Editing a two-helix minibinder against DNA polymerase III subunit chi

The starting design is a 66-residue minibinder whose two helices lie across a helix and neighbouring loops of DNA polymerase III subunit chi from Fokinia. Every structure and effect on binding described here is a computed, presumably reasonable guess, and none has been measured.

Target sequence: MEMTLFLAQNAVEQHSMTYNIIDGALSKYSRVLVSFTSREEELFYDGMLWSHKKISFIPHGMAHEELPTHQPVLLGDSFNNIHNNPELFIAMSRMRLKEYELLNTSIWRTLQRIALIVNIQDISLDLHNPIYKDNLLRKLHDSNAFDIDIESILHYITSINISLYKDLKWSKIPVI

Starting binder sequence: MTREELEKLKAELEAELISIKKQALDAQEGYKKSNDKEKYERLWEEAVAKWKETFKEYRQVVKELS

Predicted structure:
Amino acid sequence: MEMTLFLAQNAVEQHSMTYNIIDGALSKYSRVLVSFTSREEELFYDGMLWSHKKISFIPHGMAHEELPTHQPVLLGDSFNNIHNNPELFIAMSRMRLKEYELLNTSIWRTLQRIALIVNIQDISLDLHNPIYKDNLLRKLHDSNAFDIDIESILHYITSINISLYKDLKWSKIPVI
Amino acid sequence: MTREELEKLKAELEAELISIKKQALDAQEGYKKSNDKEKYERLWEEAVAKWKETFKEYRQVVKELS
């Protein structure tokens, strides 16, 4: 399974970045799970997904709505164990990834990629020096960007990538 | 408002946001099935506007509870 860290410059750009990731994901993935740590954030993205394009919107549902396992994009929280057999899992900042690993191992059977959404202002990351995957995961944990069980995550992940979103442009940052 | 009153208002606003989404889904379905496309576009636009107003109020209540 591949991991991608998506770095936004600030909170406003994080919302735009996240929407674009979800909107673009259905061209590559059949089923996407997006997980939040607050109901406010979940409702915000739920509203954006149906309201962004006039009369035609991204097909999605929330975990407590009807037929959650049939949704191409499922919005959920970290503890409900309801999923749509996702190929892409998008974890919002402050997610407790270890609890997803421990509670719902069936998600990991179908996953091709896990995407971590982070505001660069919330992490102490030096982009001018080589970035090693063990140090990256530790920095994500230590900064409270994510609550990560590093040992468990490294068991499932074959590669880690960083995508920087700045001034409406994407760039890649190597991870060793 | 008391914390108890704010929690009740929060729950009411959450239910309203879900109800507005239902209205938008109904408008989308009507748009697909009807010759009167303009009617259902208008209903959808009304749902979007109402959702934005309601979410603004919801966010303020969440802020006051935090």
């Amino acid at each position: 399974m591949e991991m991608t860290l998506f770095l936004a410059q600030n909170a406003v750009e994080q919302h735009s970045m996240t929407y674009n990731i979800i909107d673009g994901a259905l061209s590559k993935y059949s089923r996407v799970l997006v997980s939040f740590t607050s109901r406010e954030e979940e409702l915000f993205y739920d509203g954006m997904l149906w309201s962004h394009k006039k009369i035609s919107f991204i097909p999605h549902g929330m975990a407590h709505e009807e037929l959650p396992t049939h949704q191409p994009v499922l919005l959920g929280d970290s503890f409900n164990n309801i999923h749509n057999n996702p190929e892409l899992f998008i974890a919002m900042s402050r997610m407790r990834l270890k609890e997803y690993e421990l509670l719902n191992t069936s998600i990991w059977r179908t996953l091709q990629r896990i995407a971590l959404i982070v505001n660069i202002q919330d992490i102490s990351l030096d982009l001018h020096n080589p970035i090693y995957k063990d140090n990256l995961l530790r920095k994500l944990h230590d900064s409270n960007a994510f609550d990560i069980d590093i040992e468990s995550i490294l068991h499932y992940i074959t590669s880690i990538n960083i995508s920087l979103y700045k001034d409406l442009k994407w760039s890649k940052i190597p991870v060793i | 408002m008391t914390r108890e009153e704010l929690e009740k208002l929060k729950a009411e606003l959450e239910a309203e946001l879900i109800s507005i989404k239902k209205q938008a889904l109904d408008a989308q379905e009507g748009y697909k099935k009807s010759n009167d496309k303009e009617k259902y576009e208008r209903l959808w636009e009304e749902a979007v506007a109402k959702w934005k107003e309601t979410f603004k109020e919801y966010r303020q209540v969440v802020k006051e509870l935090s």

In the middle of the site, the binder's I20, K21, A24, V48 and W51 surround target W50, and K21 also forms salt bridges with target D46 and E65. At one end, binder F55 and Y58 cover target E40, L43 and F44. At the other, binder Q28, Y31, E41, W44 and E45 meet the target loop from K53 to F57. Each mutant is made from, and compared with, the best design so far, called the reference. Edits always name binder residues.

The first mutant is I18A/D26A. Binder I18 grazes target M62 and H64, while binder D26 has no lasting contact. Predicted stability is about unchanged, and the reference stays. Neither alanine engages the target. Binder Q28 gains a hydrogen bond to the backbone of target I55, while some packing on target L43 and F44 is lost. Both original side chains seem dispensable here.

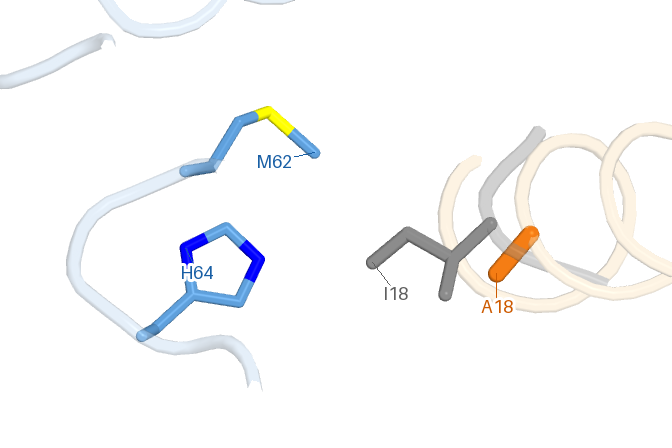
Binder edit I18A beside target M62 and H64, with the old side chain gray, the new one orange and target residues blue. Here and below, any dashes link polar atoms that lie close in one sampled model; a bond that most other predictions lack is treated as absent in the text.

E41D/Y58H alters both ends of the second helix, where E41 pairs with target K54 and Y58 rests on target E40 and L43. It is predicted to destabilize the complex greatly. No reliable pose emerges, so there are no new contacts to read. Histidine may cover the leucine poorly, or the shorter acid may meet the lysine less well.

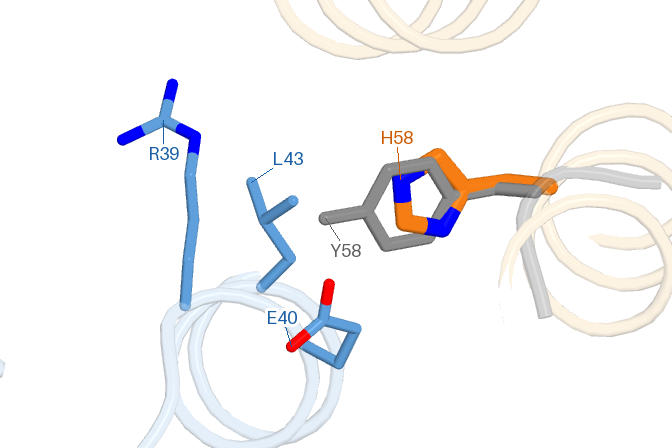
Binder edit Y58H with target R39, E40 and L43.

In F55V/Y58F, the edited rings both lie against target E40 and L43, with F55 also reaching target F44. A large destabilization is predicted, and the binder's placement becomes uncertain. Valine is short and favors helices less, so it probably costs more than removing the tyrosine hydroxyl, though neither edit is tested alone.

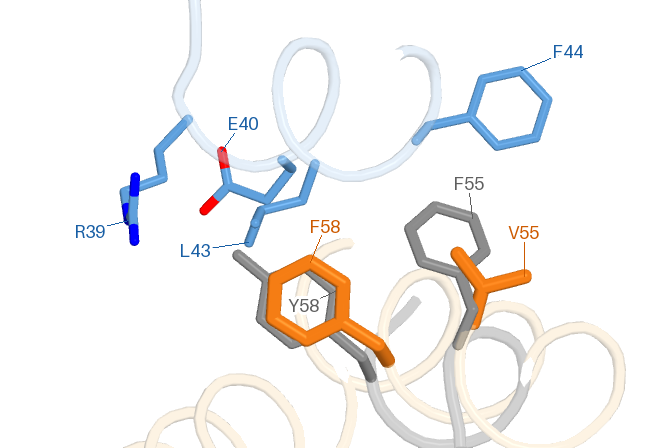
Binder edits F55V and Y58F with target R39, E40, L43 and F44.

Next comes E14K/L17P/E45N. Binder E14 and E45 form salt bridges with target R39 and K54, respectively, and binder L17 brushes target L43. The complex is predicted to be strongly destabilized, with no trustworthy pose. Any of the edits could contribute: lysine faces a like charge, asparagine gives up an ion pair, and proline interrupts the hydrogen bonding of the first helix.

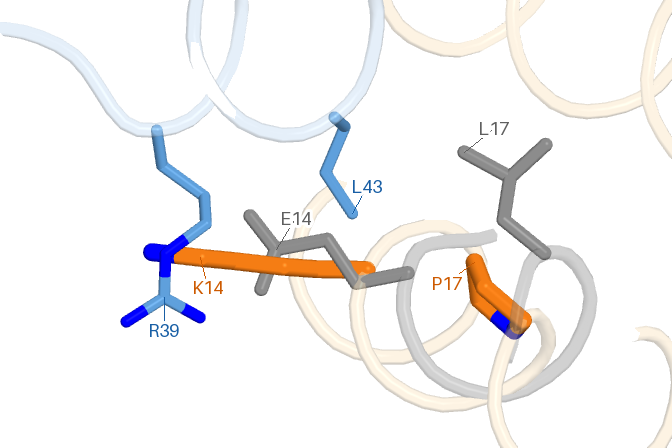
Binder edits E14K and L17P, overlaid on the reference pose, near target R39 and L43.

E41Y/F55V replaces an acid paired with target K54 and the ring covering target L43 and F44. Together they are predicted to destabilize the complex severely, leaving the docking unresolved. A second setback with F55V casts suspicion on the valine, although the lost charge at binder position 41 may matter too.

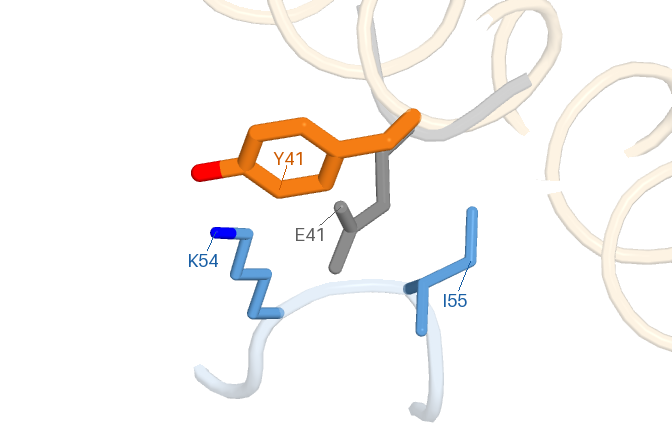
Binder edit E41Y, overlaid on the reference pose, near target K54 and I55.

K22R/E29M/E45D changes two residues with no persistent target contact, along with E45, a partner of target K54. This mutant is predicted to stabilize the complex and becomes the reference. Binder D45 keeps the salt bridge, binder E41 loses its own to the same lysine, and the new R22 and M29 stay out of the interface. These contacts do not explain the gain.

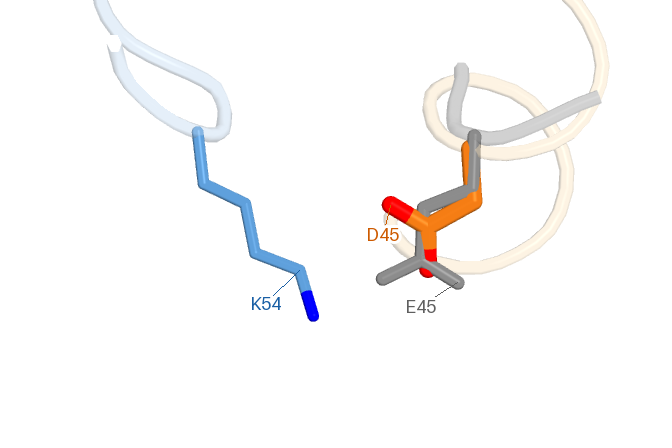
Binder edit E45D with target K54.

I18L/W44Y edits an isoleucine at the fringe of target M62, H64 and E65, and a tryptophan now lying against target W50, K54 and I55. The prediction is a destabilized complex. Binder L18 remains peripheral. Binder Y44 keeps the loop contacts and hydrogen-bonds to the backbone of target W50 but no longer packs against that residue, and binder W51 loses target F44. Perhaps a hydrogen bond cannot repay the loss of tryptophan's broad surface.

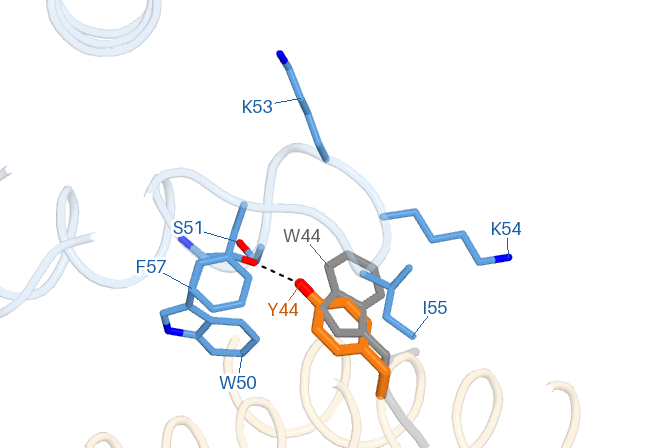
Binder edit W44Y with target W50, S51, K53, K54, I55 and F57.

A24G/K56A trims A24, which touches target W50, and K56, which has no regular partner on the target. The edits are predicted to stabilize the complex, and both are carried forward. Binder G24 only skims target W50, and binder E41 regains its salt bridge with target K54. Glycine usually weakens a helix, but removing the methyl group might let the binder settle better around the tryptophan. K56A could equally be responsible.

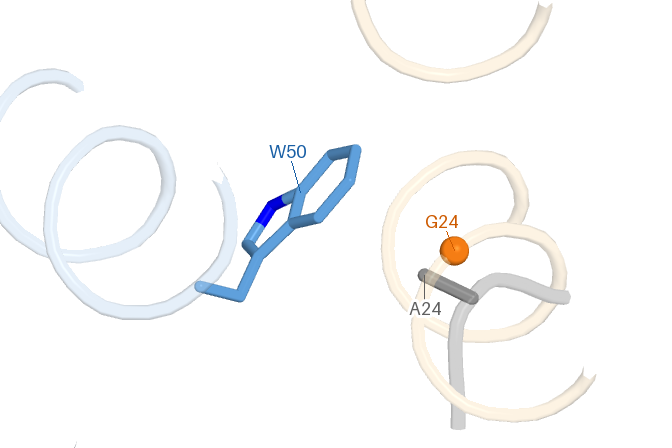
Binder edit A24G with target W50.

L25S/Q28F concerns residues facing the target loop: both now touch target F57, and Q28 also touches target I55. Stabilization is predicted, making this the new reference. Binder S25 still meets target F57, while binder F28 spreads over target I55, S56 and F57. An aromatic ring plausibly suits the loop's hydrophobic side chains better than a polar amide does, though the serine's share is unknown.

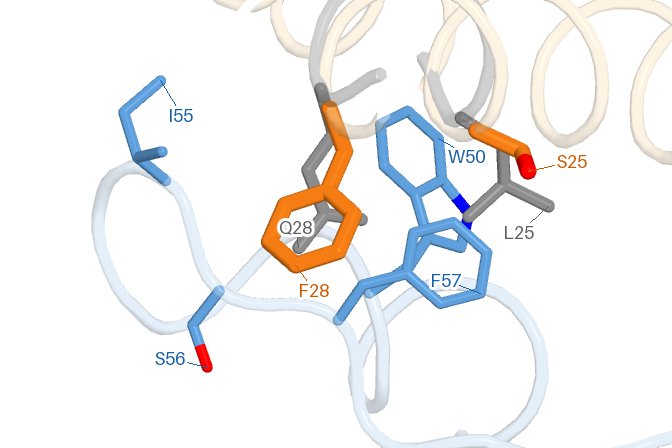
Binder edits L25S and Q28F with target W50, I55, S56 and F57.

In E41F/A47G/F55V, the old residues span the site: E41 meets target K54 and I55, A47 meets target W50, and F55 meets target L43 and F44. The combination is predicted to destabilize the complex sharply and yields no dependable pose. It removes a charge and puts two poor helix formers into the second helix, so both contacts and fold may suffer.

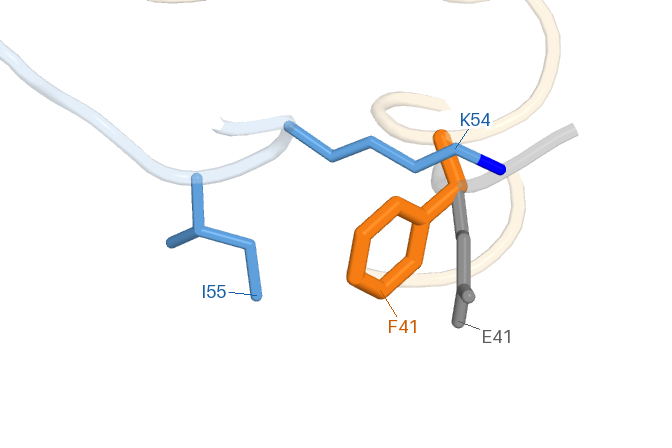
Binder edit E41F with target K54 and I55.

E41D/V48M/F55M revisits the same acid and ring and adds V48, which sits on target W50 and S51. The predicted destabilization is large. Binder D41 keeps the salt bridge but not the packing, M48 hardly reaches the valine's partners, and M55 holds target F44 but loses target L43. New contacts from binder R59 and V62 to target E40 do not compensate. Flexible methionines seem to fit less snugly, suggesting that shape matters as well as hydrophobicity.

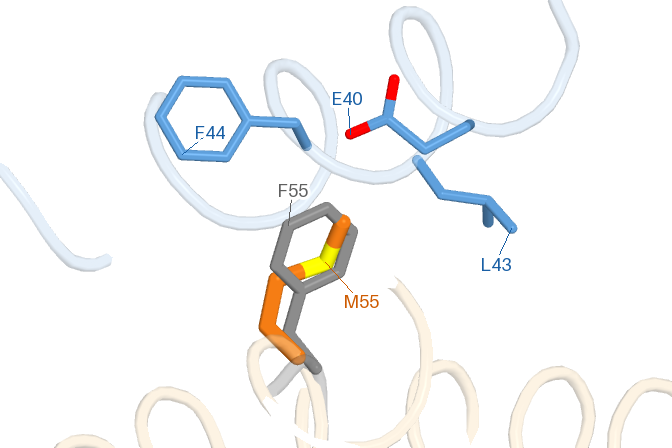
Binder edit F55M with target E40, L43 and F44.

I18L/F28Q/W44Y changes I18, now against target M62, and two rings that between them cover the target loop from K53 to F57. It is predicted to destabilize the complex markedly. Binder L18 makes only glancing contact, and Q28 keeps only target F57. Binder Y44 hydrogen-bonds to the backbone of target W50 and K53, but binder positions 28, 41 and 44 all lose target I55. Uncovering that isoleucine is a likely cost.

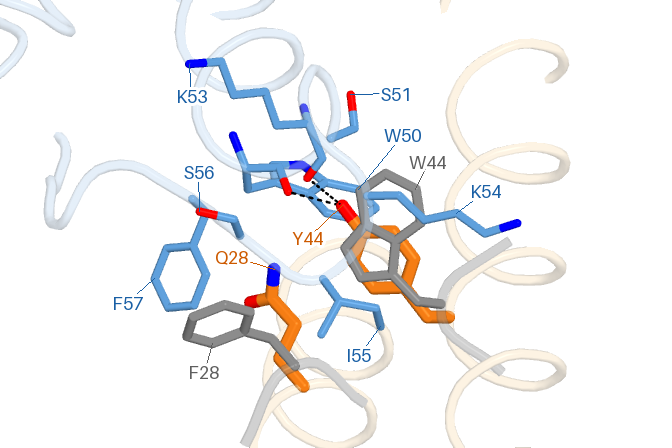
Binder edits F28Q and W44Y with target W50, S51 and K53 through F57.

F28L/V48R/Y58V replaces the ring on target I55, S56 and F57, the valine on target W50 and S51, and the tyrosine on target E40 and L43. The complex is predicted to lose much of its stability. Binder L28 misses target S56, and V58 scarcely reaches target L43. Binder R48 hydrogen-bonds to the backbone of target S51 but leaves target W50. Thinner packing across the site probably outweighs the added bond.

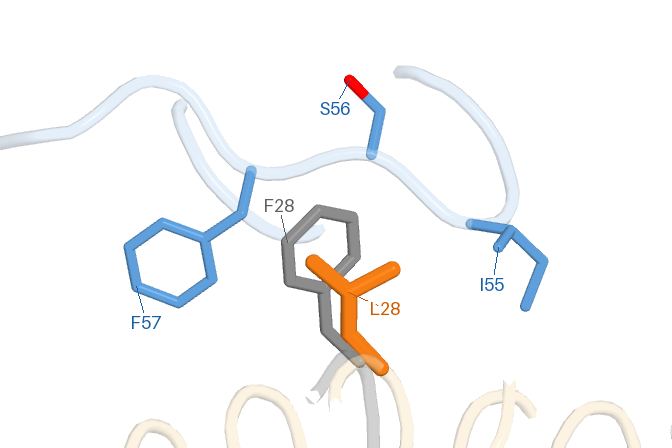
Binder edit F28L with target I55, S56 and F57.

Now consider K21E/F55L/R59A. Binder K21 pairs with target D46 and E65, binder R59 pairs with target E40, and binder F55 covers target L43 and F44. Heavy destabilization is predicted, without a clear pose. Placing a glutamate between two target acids should be repulsive, and the smaller leucine and missing arginine may add to the damage.

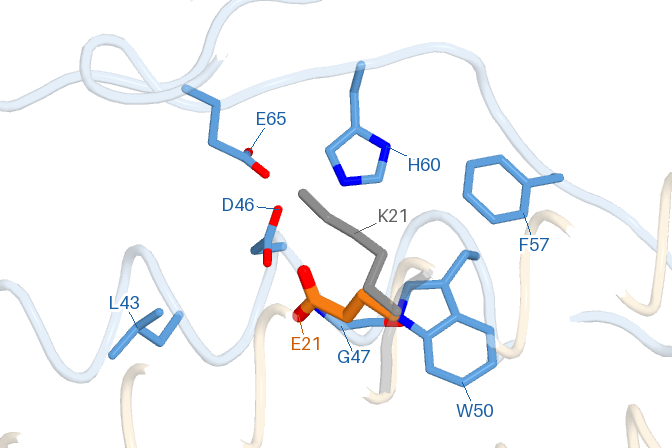
Binder edit K21E, overlaid on the reference pose, with target residues including D46, W50, F57 and E65.

F28P/A47G removes a ring from the target loop and a methyl group from beside target W50. The pair is predicted to destabilize the complex greatly. Binder P28 retains target I55 and S56 but loses target F57, and G47 only brushes target W50. Binder R22 gains a salt bridge with target E65 as binder E41 loses its own. Besides the lost packing, proline and glycine may each loosen a helix.

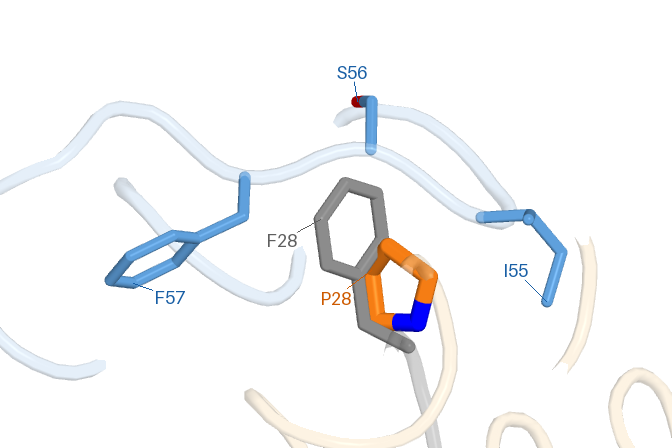
Binder edit F28P with target I55, S56 and F57.

E14P/L17V edits two residues that now lean on target L43. It is predicted to leave stability about where it was, and is not carried forward. Binder P14 still packs against target L43, while V17 lightly touches target L43 and D46. This edge seems tolerant, although the contacts do not explain why a helical proline costs so little.

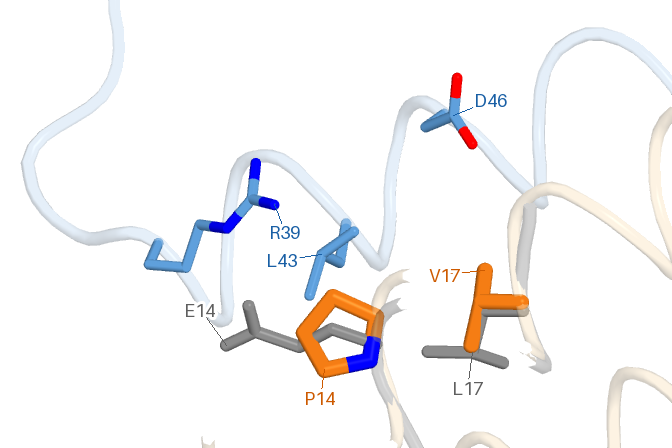
Binder edits E14P and L17V with target R39, L43 and D46.

The best design is therefore the reference reached with L25S/Q28F, carrying K22R/A24G/L25S/Q28F/E29M/E45D/K56A in all. Its complex is predicted to be far more stable than the starting one, and its interface is modelled with confidence.

Final binder sequence: MTREELEKLKAELEAELISIKRQGSDAFMGYKKSNDKEKYERLWDEAVAKWKETFAEYRQVVKELS

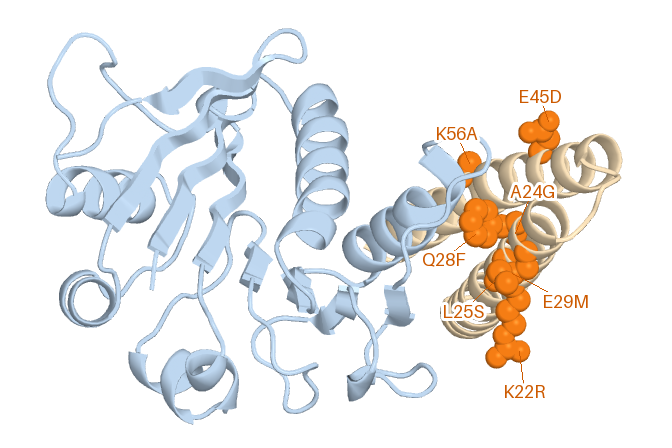
The whole final complex, with the target pale blue, the binder pale orange and side chains that differ from the start as orange spheres.

The predictions favor a binder that encloses target W50 with nonpolar side chains, here I20, A47, V48 and W51, beside a very small residue at binder position 24. They favor aromatic rings on either side: binder F28 and W44 on the target loop around I55, and binder F55 and Y58 over target L43 and its neighbours. Complementary charges complete the site, with binder K21 facing target D46 and E65, binder R59 facing target E40, and acids at binder positions 41 and 45 facing target K54.

Because the edits come in groups, advice on single positions remains an inference. The predictions argue against shrinking those rings, reversing the charge at binder position 21, putting a long side chain at 48, or trading packing for backbone hydrogen bonds. Helix breakers depend on place: mutants with proline at binder position 17 or 28, or glycine at 47, fare poorly, whereas proline at 14 and glycine at 24 are tolerated.